# A minibinder against adenylate kinase

The binder covers a largely helical surface of adenylate kinase from Cytophagales, where nonpolar side chains lie beside arginines and an exposed loop, with an acidic patch to one side. The 66-residue binder meets it with three helices. Nothing here was assayed: all structures and effects on binding are a model's predictions.

Target sequence: MKQILIIYGPPYSGSSHTGLQIADYYKGVSLSVSDLMRKEVREKSKLGSLLSSYIQKGQVIPLSVTEQLLYESFKQHQNEELLVFINFPKNTSEAESIAEIAPLFGYQNINTVSLVINEQMIIERMQQANTHDVEAIWEKLESYYTNISFVINHYEETGILQVIDFSENVNFLVEEISKSTGLKVTP

Starting binder: NKEEKFSKRLERVMELLEKYFKNNGKSIPPSMYRLLYQEAKEKLEEDEDEDVEDIAIDILLDFFYL

Folding the sequences together gives this model.
């Protein structure tokens, strides 16, 4: 059965890099909606020109544009056994879009993991940053938790959310994910 | 020279980011300016010849998660 793994992690946690390592460990393909947007913009496609217009005007990208990108991503990768999304969907509307589109390509099983960073790791990250960056780091962390709370509640209520303490040890994270989701490591 | 080219391209990226914020009736918050500046430096170091408008759009996509 084709599967989707969604990984959430706060900014400055290394979660994007860790998510790529987890995807590689399961021999899955990681997907980034922002990377898809970049590709369209760089290729100057019809969608890319539209995206550029919204971005240059500082306007919110409409859900319909995000859904089109999502559809194309599933179409491009429909032969993959595991797709890994990192920090997407960001709201319940996008979560509903994944749930509607994914089955069209044979993806029936969705598992979501929220990686929690402990305070010591936050402190260590802030000590490595220039003091001028500290306020922006905390602002971005607050924004992350504020924005993600609704989609996290959505997945928690549907019973597919797992909460795992973040670790730089990818083997530990994979072991915890496998145990909680039933995903198998493929040799 | 490469240092002068790099410095001018970095200035141009930051000018574009300021422009795009102003197009939305905003200015770059001081707390965010350094993070955007560092992101611009990193992207320019990865590809010395990449179009500065493409870099500015990439930064907005990464930073604001559009």
């Amino acid at each position: 059965m084709k599967q989707i793994l969604i990984i959430y992690g706060p900014p400055y946690s290394g979660s994007s890099h860790t998510g790529l390592q987890i995807a590689d460990y399961y021999k899955g393909v990681s997907l980034s909606v922002s990377d898809l947007m970049r590709k369209e913009v760089r290729e100057k496609s019809k969608l890319g020109s539209l995206l550029s217009s919204y971005i240059q005007k500082g306007q919110v990208i409409p859900l319909s544009v995000t859904e089109q990108l999502l559809y194309e991503s599933f179409k491009q990768h429909q032969n993959e056994e595991l797709l890994v999304f990192i920090n997407f969907p960001k709201n319940t509307s996008e979560a509903e879009s994944i749930a509607e589109i994914a089955p069209l390509f044979g993806y029936q099983n969705i598992n979501t993991v929220s990686l929690v960073i402990n305070e010591q790791m936050i402190i260590e990250r802030m000590q490595q940053a220039n003091t001028h960056d500290v306020e922006a780091i905390w602002e971005k962390l607050e924004s992350y938790y504020t924005n993600i709370s609704f989609v996290i509640n959505h997945y928690e209520e549907t019973g597919i959310l797992q909460v795992i303490d973040f670790s730089e040890n990818v083997n530990f994270l994979v072991e915890e994910i496998s145990k909680s989701t039933g995903l198998k490591v493929t040799p | 020279n490469k240092e002068e080219k790099f410095s001018k391209r970095l200035e141009r990226v930051m000018e574009l980011l300021e422009k795009y914020f102003k197009n939305n009736g905003k200015s770059i918050p001081p707390s965010m300016y350094r993070l955007l500046y560092q992101e611009a430096k990193e992207k320019l170091e990865e590809d010395e010849d990449e179009d500065v408008e493409d870099i500015a759009i990439d930064i907005l996509l990464d930073f604001f998660y559009l």

Each variant is built on, and compared with, the working design, meaning the best so far.

## The binder's C-terminus and helices 2 and 3

What does L60I/L66G do to the starting binder? The variant is predicted to bind far better and becomes the working design. In helix 3, Ile60 rests on the target's Ile55, as leucine did. The terminal Leu66 only grazed the target, whereas Gly66 makes a backbone hydrogen bond to its Lys90. Glycine's flexibility may help the tail settle, though either edit could contribute.

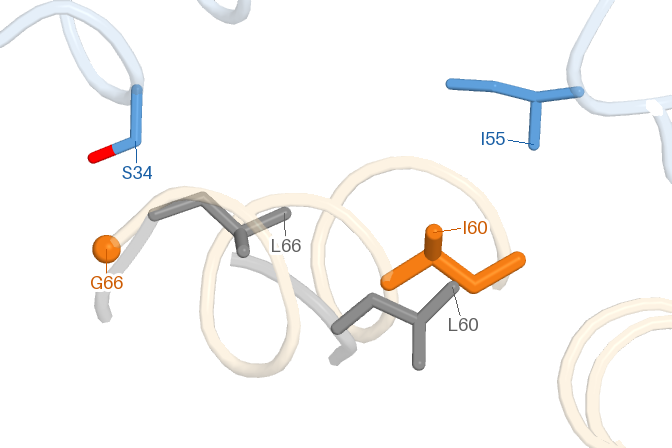
L66G and L60I near the target's Ser34 and Ile55, with old side chains gray, new ones orange and target residues blue. Each close-up shows one of several predicted models, with close polar atoms joined by dashes; a bond that most other predictions lack is treated as absent in the text.

How does M32T/F64Y compare? It is inferior by the score. In helix 2, Met32 lay against the target's Ala136, Glu139 and Lys140, while Thr32 offers only a hydrogen bond to Glu139, probably a poor exchange for that packing. Binder position 64 skims the target's Lys90 with either ring.

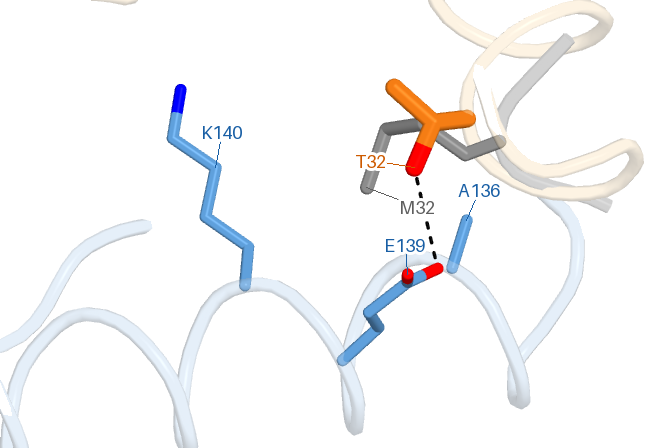
M32T beside the target's Ala136, Glu139 and Lys140.

What follows from S31R/D58W? The predicted effect is strongly negative. The binder's Arg31 lies on the target's Glu135 and Ala136, like serine, without forming a salt bridge. Trp58 still touches the target's Arg38 but cannot keep aspartate's salt bridge to it, a plausible source of the loss.

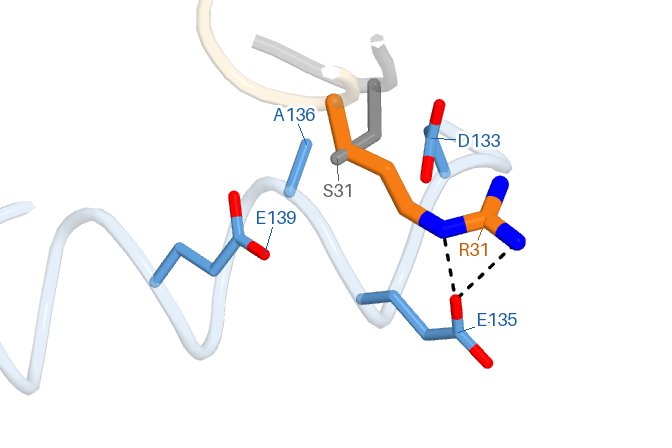
S31R with the target's Asp133, Glu135, Ala136 and Glu139.

## Binder helix 1 and the target's acidic patch

How does L16F/S31A fare? It is superior by the score, and both edits are carried forward. In helix 1, Leu16 only brushed the target's Gln56, but the larger Phe16 reaches its Ile55, a natural nonpolar partner. Ala31 keeps serine's packing. The binder's Tyr20 and Asn24 also gain hydrogen bonds to the backbone of the target's Gly58–Val60 loop, suggesting that helix 1 sits better.

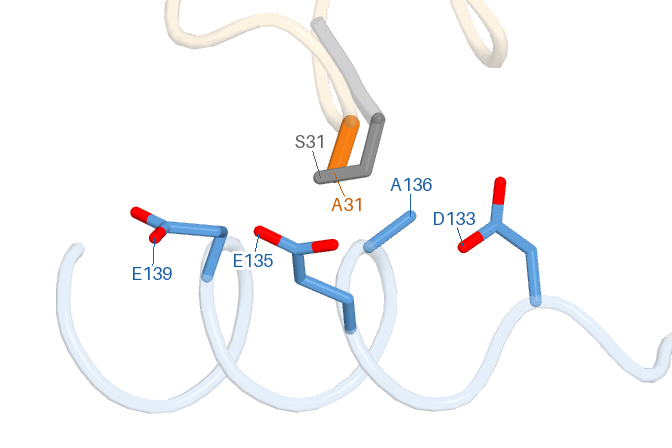
S31A facing the target's Glu135 and Ala136.

What about A31F/D62I? The score is essentially unchanged, so the working design stays. The binder's Phe31 packs against the target's Glu139 and Lys140 instead of Glu135 and Ala136. In helix 3, Ile62 replaces a salt bridge to the target's Arg38 with simple packing. Gains and losses may cancel.

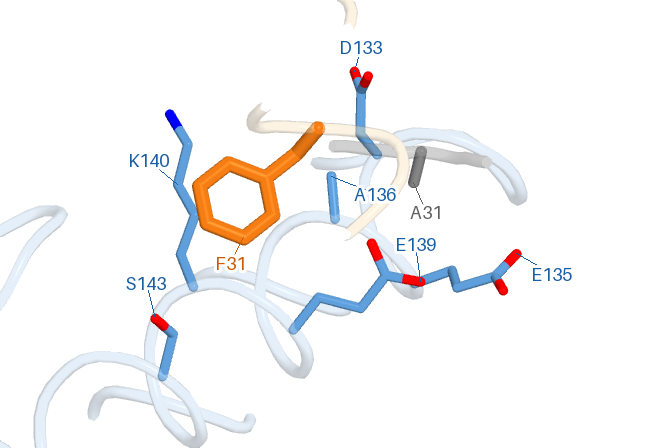
A31F among the target's Glu135, Ala136, Glu139 and Lys140.

Where does F16M/A31N leave the binder? It is predicted to bind worse. The binder's Asn31 adds a hydrogen bond to the target's Glu135, but its Arg34 loses a salt bridge to that same residue. Flexible Met16 gives up the ring's contact with the target's Ile55, which may also be costly.

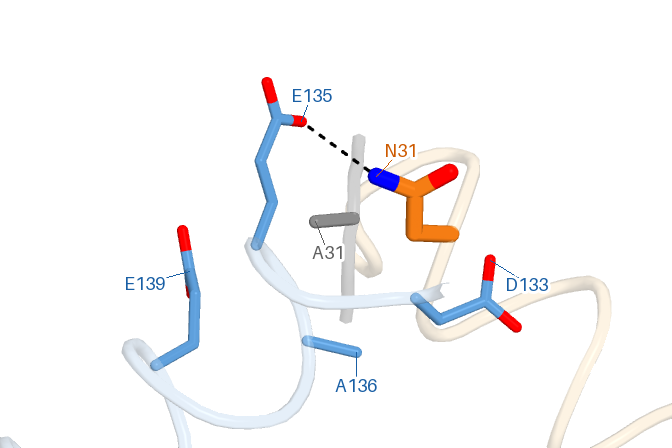
A31N near the target's Asp133, Glu135 and Ala136.

## The surface around the target's Ile55

What is the effect of R34Y/L61I? The predicted effect is negative. The binder's Arg34 formed salt bridges with the target's Asp133 and Glu135, and neutral tyrosine keeps neither. In helix 3, isoleucine retains Leu61's contacts with the target's Met37, Arg38 and Ile55 and adds Ser34. The lost charge pairing is the more visible cost, but both edits may matter.

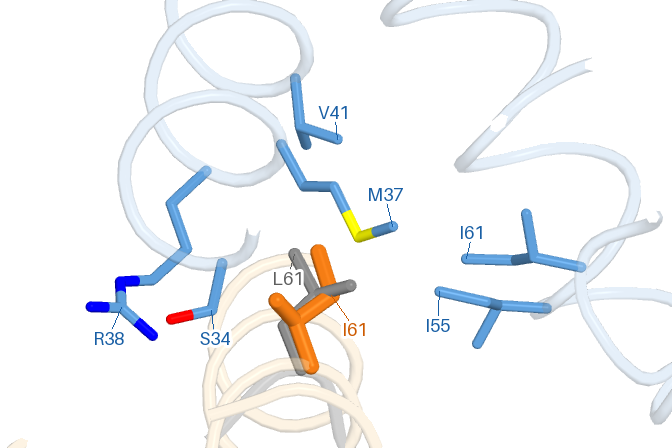
L61I against the target's Ser34, Met37, Arg38 and Ile55.

How does F16I/I60L perform? It is inferior by the score. The binder's Leu60 still meets the target's Ile55, but Ile16 has no lasting contact, and Tyr20 loses its hold on the target's Gln59. As with methionine, the result is consistent with position 16 needing phenylalanine's reach.

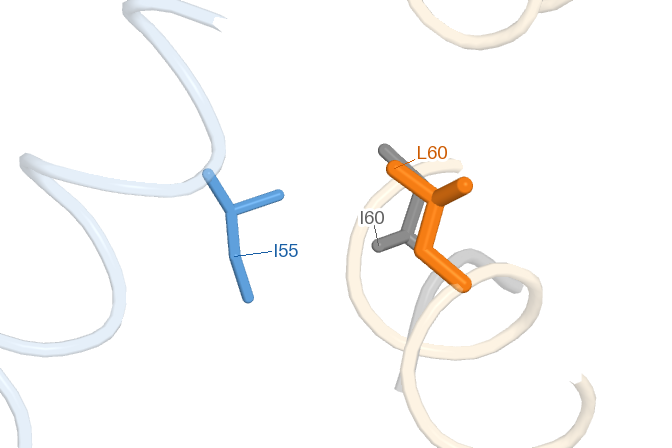
I60L next to the target's Ile55.

And A31Q/I60L? This variant is predicted to bind worse. The binder's Gln31 covers the same target residues as alanine, while Leu60 now hardly reaches the target's Ile55. The salt bridge from the binder's Arg34 to the target's Glu135 also disappears. Both returns to Leu60 have lost ground, though neither was made alone.

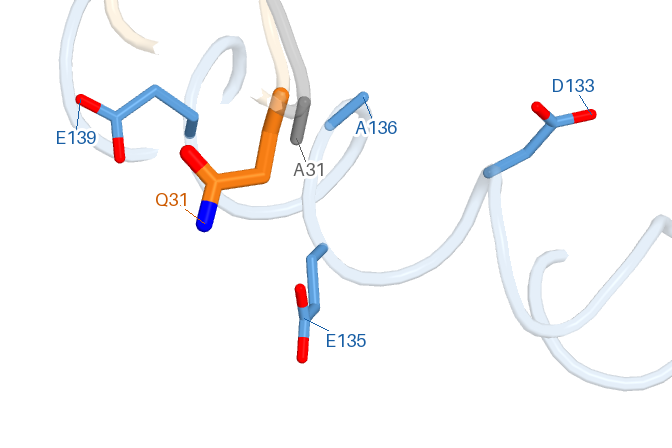
A31Q alongside the target's Glu135 and Ala136.

What happens with Y20K/D62N? The predicted effect is sharply negative, and the model cannot place the binder reliably, so the new contacts are unknown. The binder's Tyr20 had lain across the target's Ile55, Gly58 and Gln59, and Asp62 had paired with the target's Arg38. Since losing that charge was tolerated in A31F/D62I, the missing ring is the likelier cause.

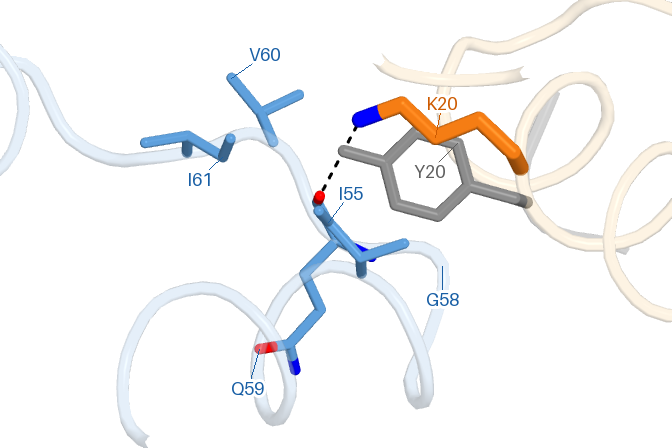
Y20K with the target's Ile55, Gly58 and Gln59.

## Binder helix 3 and its neighbors

What does D54L/D58E bring? It is predicted to bind better and becomes the working design. The binder's Asp54 had no stable contact, whereas Leu54 packs against the target's Arg42, whose long stem can suit a nonpolar neighbor. Glu58, a carbon longer than aspartate, touches both target Arg38 and Arg42 and shifts its salt bridge to the latter. The binder's Glu50 also pairs with Arg42 again.

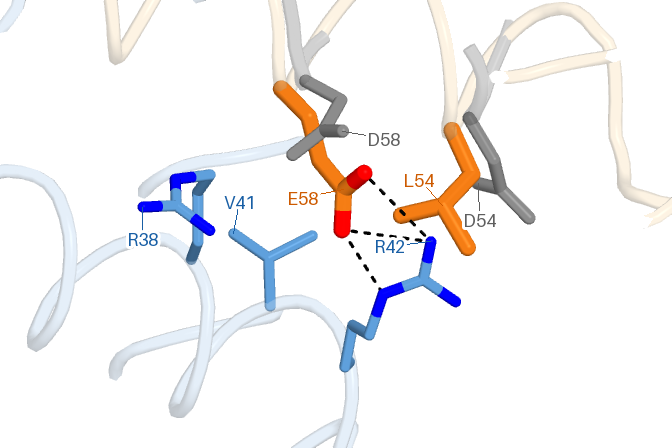
D58E and D54L facing the target's Arg38, Val41 and Arg42.

How does F21Y/L61I measure up? It is inferior by the score. Binder position 21 stays off the target with either ring, and position 61 again adds the target's Ser34 to its contacts. The binder's Tyr20, however, lets go of the target's Gln59. Isoleucine's branching near the backbone may fit helix 3 less well, though the local contacts do not explain the loss.

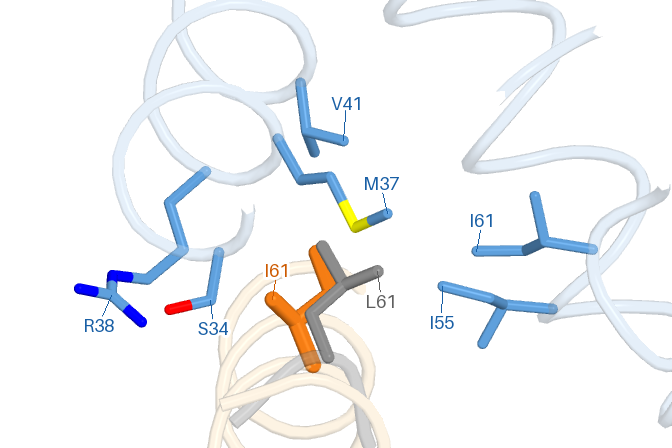
L61I near the target's Met37, Arg38 and Ile55.

What comes of N23I/L61M? The variant is predicted to bind far worse, with no trustworthy placement on the target. The edits replace the binder's Asn23, which lay against the target's Gly58, and Leu61, which sat among the target's Met37, Arg38 and Ile55. Without new contacts to inspect, the cause remains open.

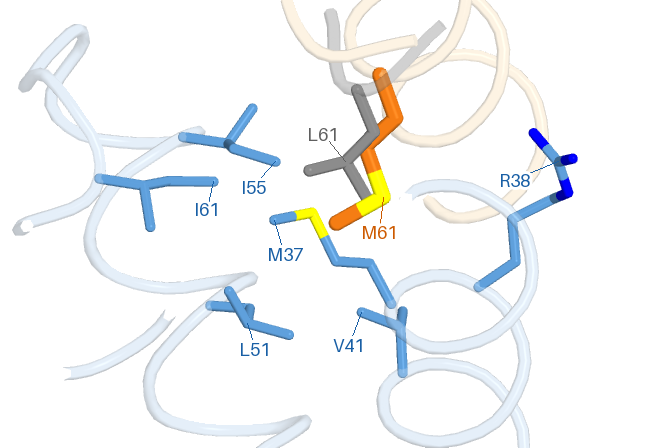
L61M with the target's Met37, Arg38, Leu51 and Ile55.

What does L61I/G66L do? The predicted effect is large and negative. Binder position 61 behaves as in the other isoleucine variants. Leu66 keeps the backbone hydrogen bond to the target's Lys90 and now touches its Ser34, while the binder's Tyr65 loses contact with the target's Val33 and Ser34. The drop exceeds that of F21Y/L61I, suggesting that a bulky terminal side chain crowds Tyr65 aside.

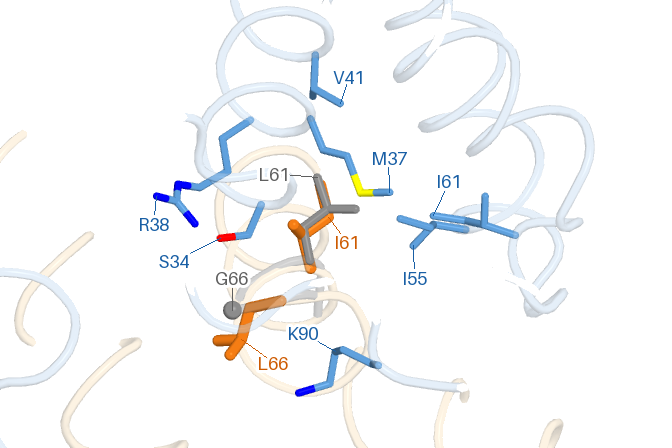
L61I and G66L near the target's Ser34, Met37 and Lys90.

How does L54Q/E58Q turn out? It is inferior by the score. The binder's Gln54 loses leucine's packing on the target's Arg42, and Gln58 touches only Arg38, with no charge for a salt bridge. The binder's Glu50 loses its pairing too, so the decline probably reflects the release of Arg42.

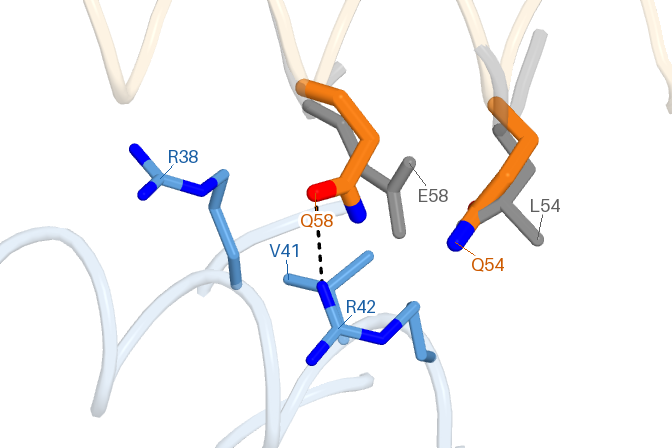
E58Q and L54Q beside the target's Arg38, Val41 and Arg42.

## The whole interface

The best design is the one reached with D54L/D58E. It carries L16F/S31A/D54L/D58E/L60I/L66G and is predicted to bind far better than the start, with a confidently modelled interface.

Final binder: NKEEKFSKRLERVMEFLEKYFKNNGKSIPPAMYRLLYQEAKEKLEEDEDEDVELIAIEIILDFFYG

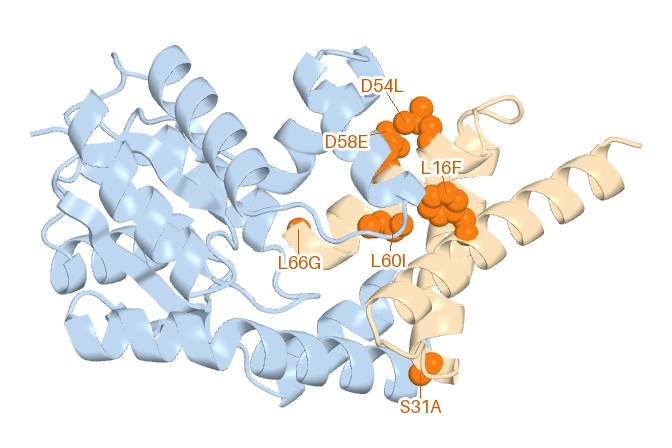
The final complex, with the target pale blue, the binder pale orange and side chains that differ from the start as orange spheres.

Because edits came in pairs, individual preferences are inferences. The predictions favor surrounding the target's Ile55 with nonpolar and aromatic binder side chains: Phe16, Tyr20, Ile57, Ile60 and Leu61. Tyr20 and Asn24 also hydrogen-bond to the neighboring loop's backbone.

At the charged regions, they favor acids at binder positions 50 and 58, with Leu54 alongside, for the target's Arg42, and arginine at binder position 34 for the target's Asp133 and Glu135. The binder's Met32 supplies nearby packing. Alanine serves at position 31, where phenylalanine may be tolerated and larger polar residues show no benefit.

The predictions weigh against removing the rings at binder positions 16 and 20, neutralizing 34 or 58, replacing Leu61 with isoleucine or methionine, and putting leucine in place of the terminal Gly66.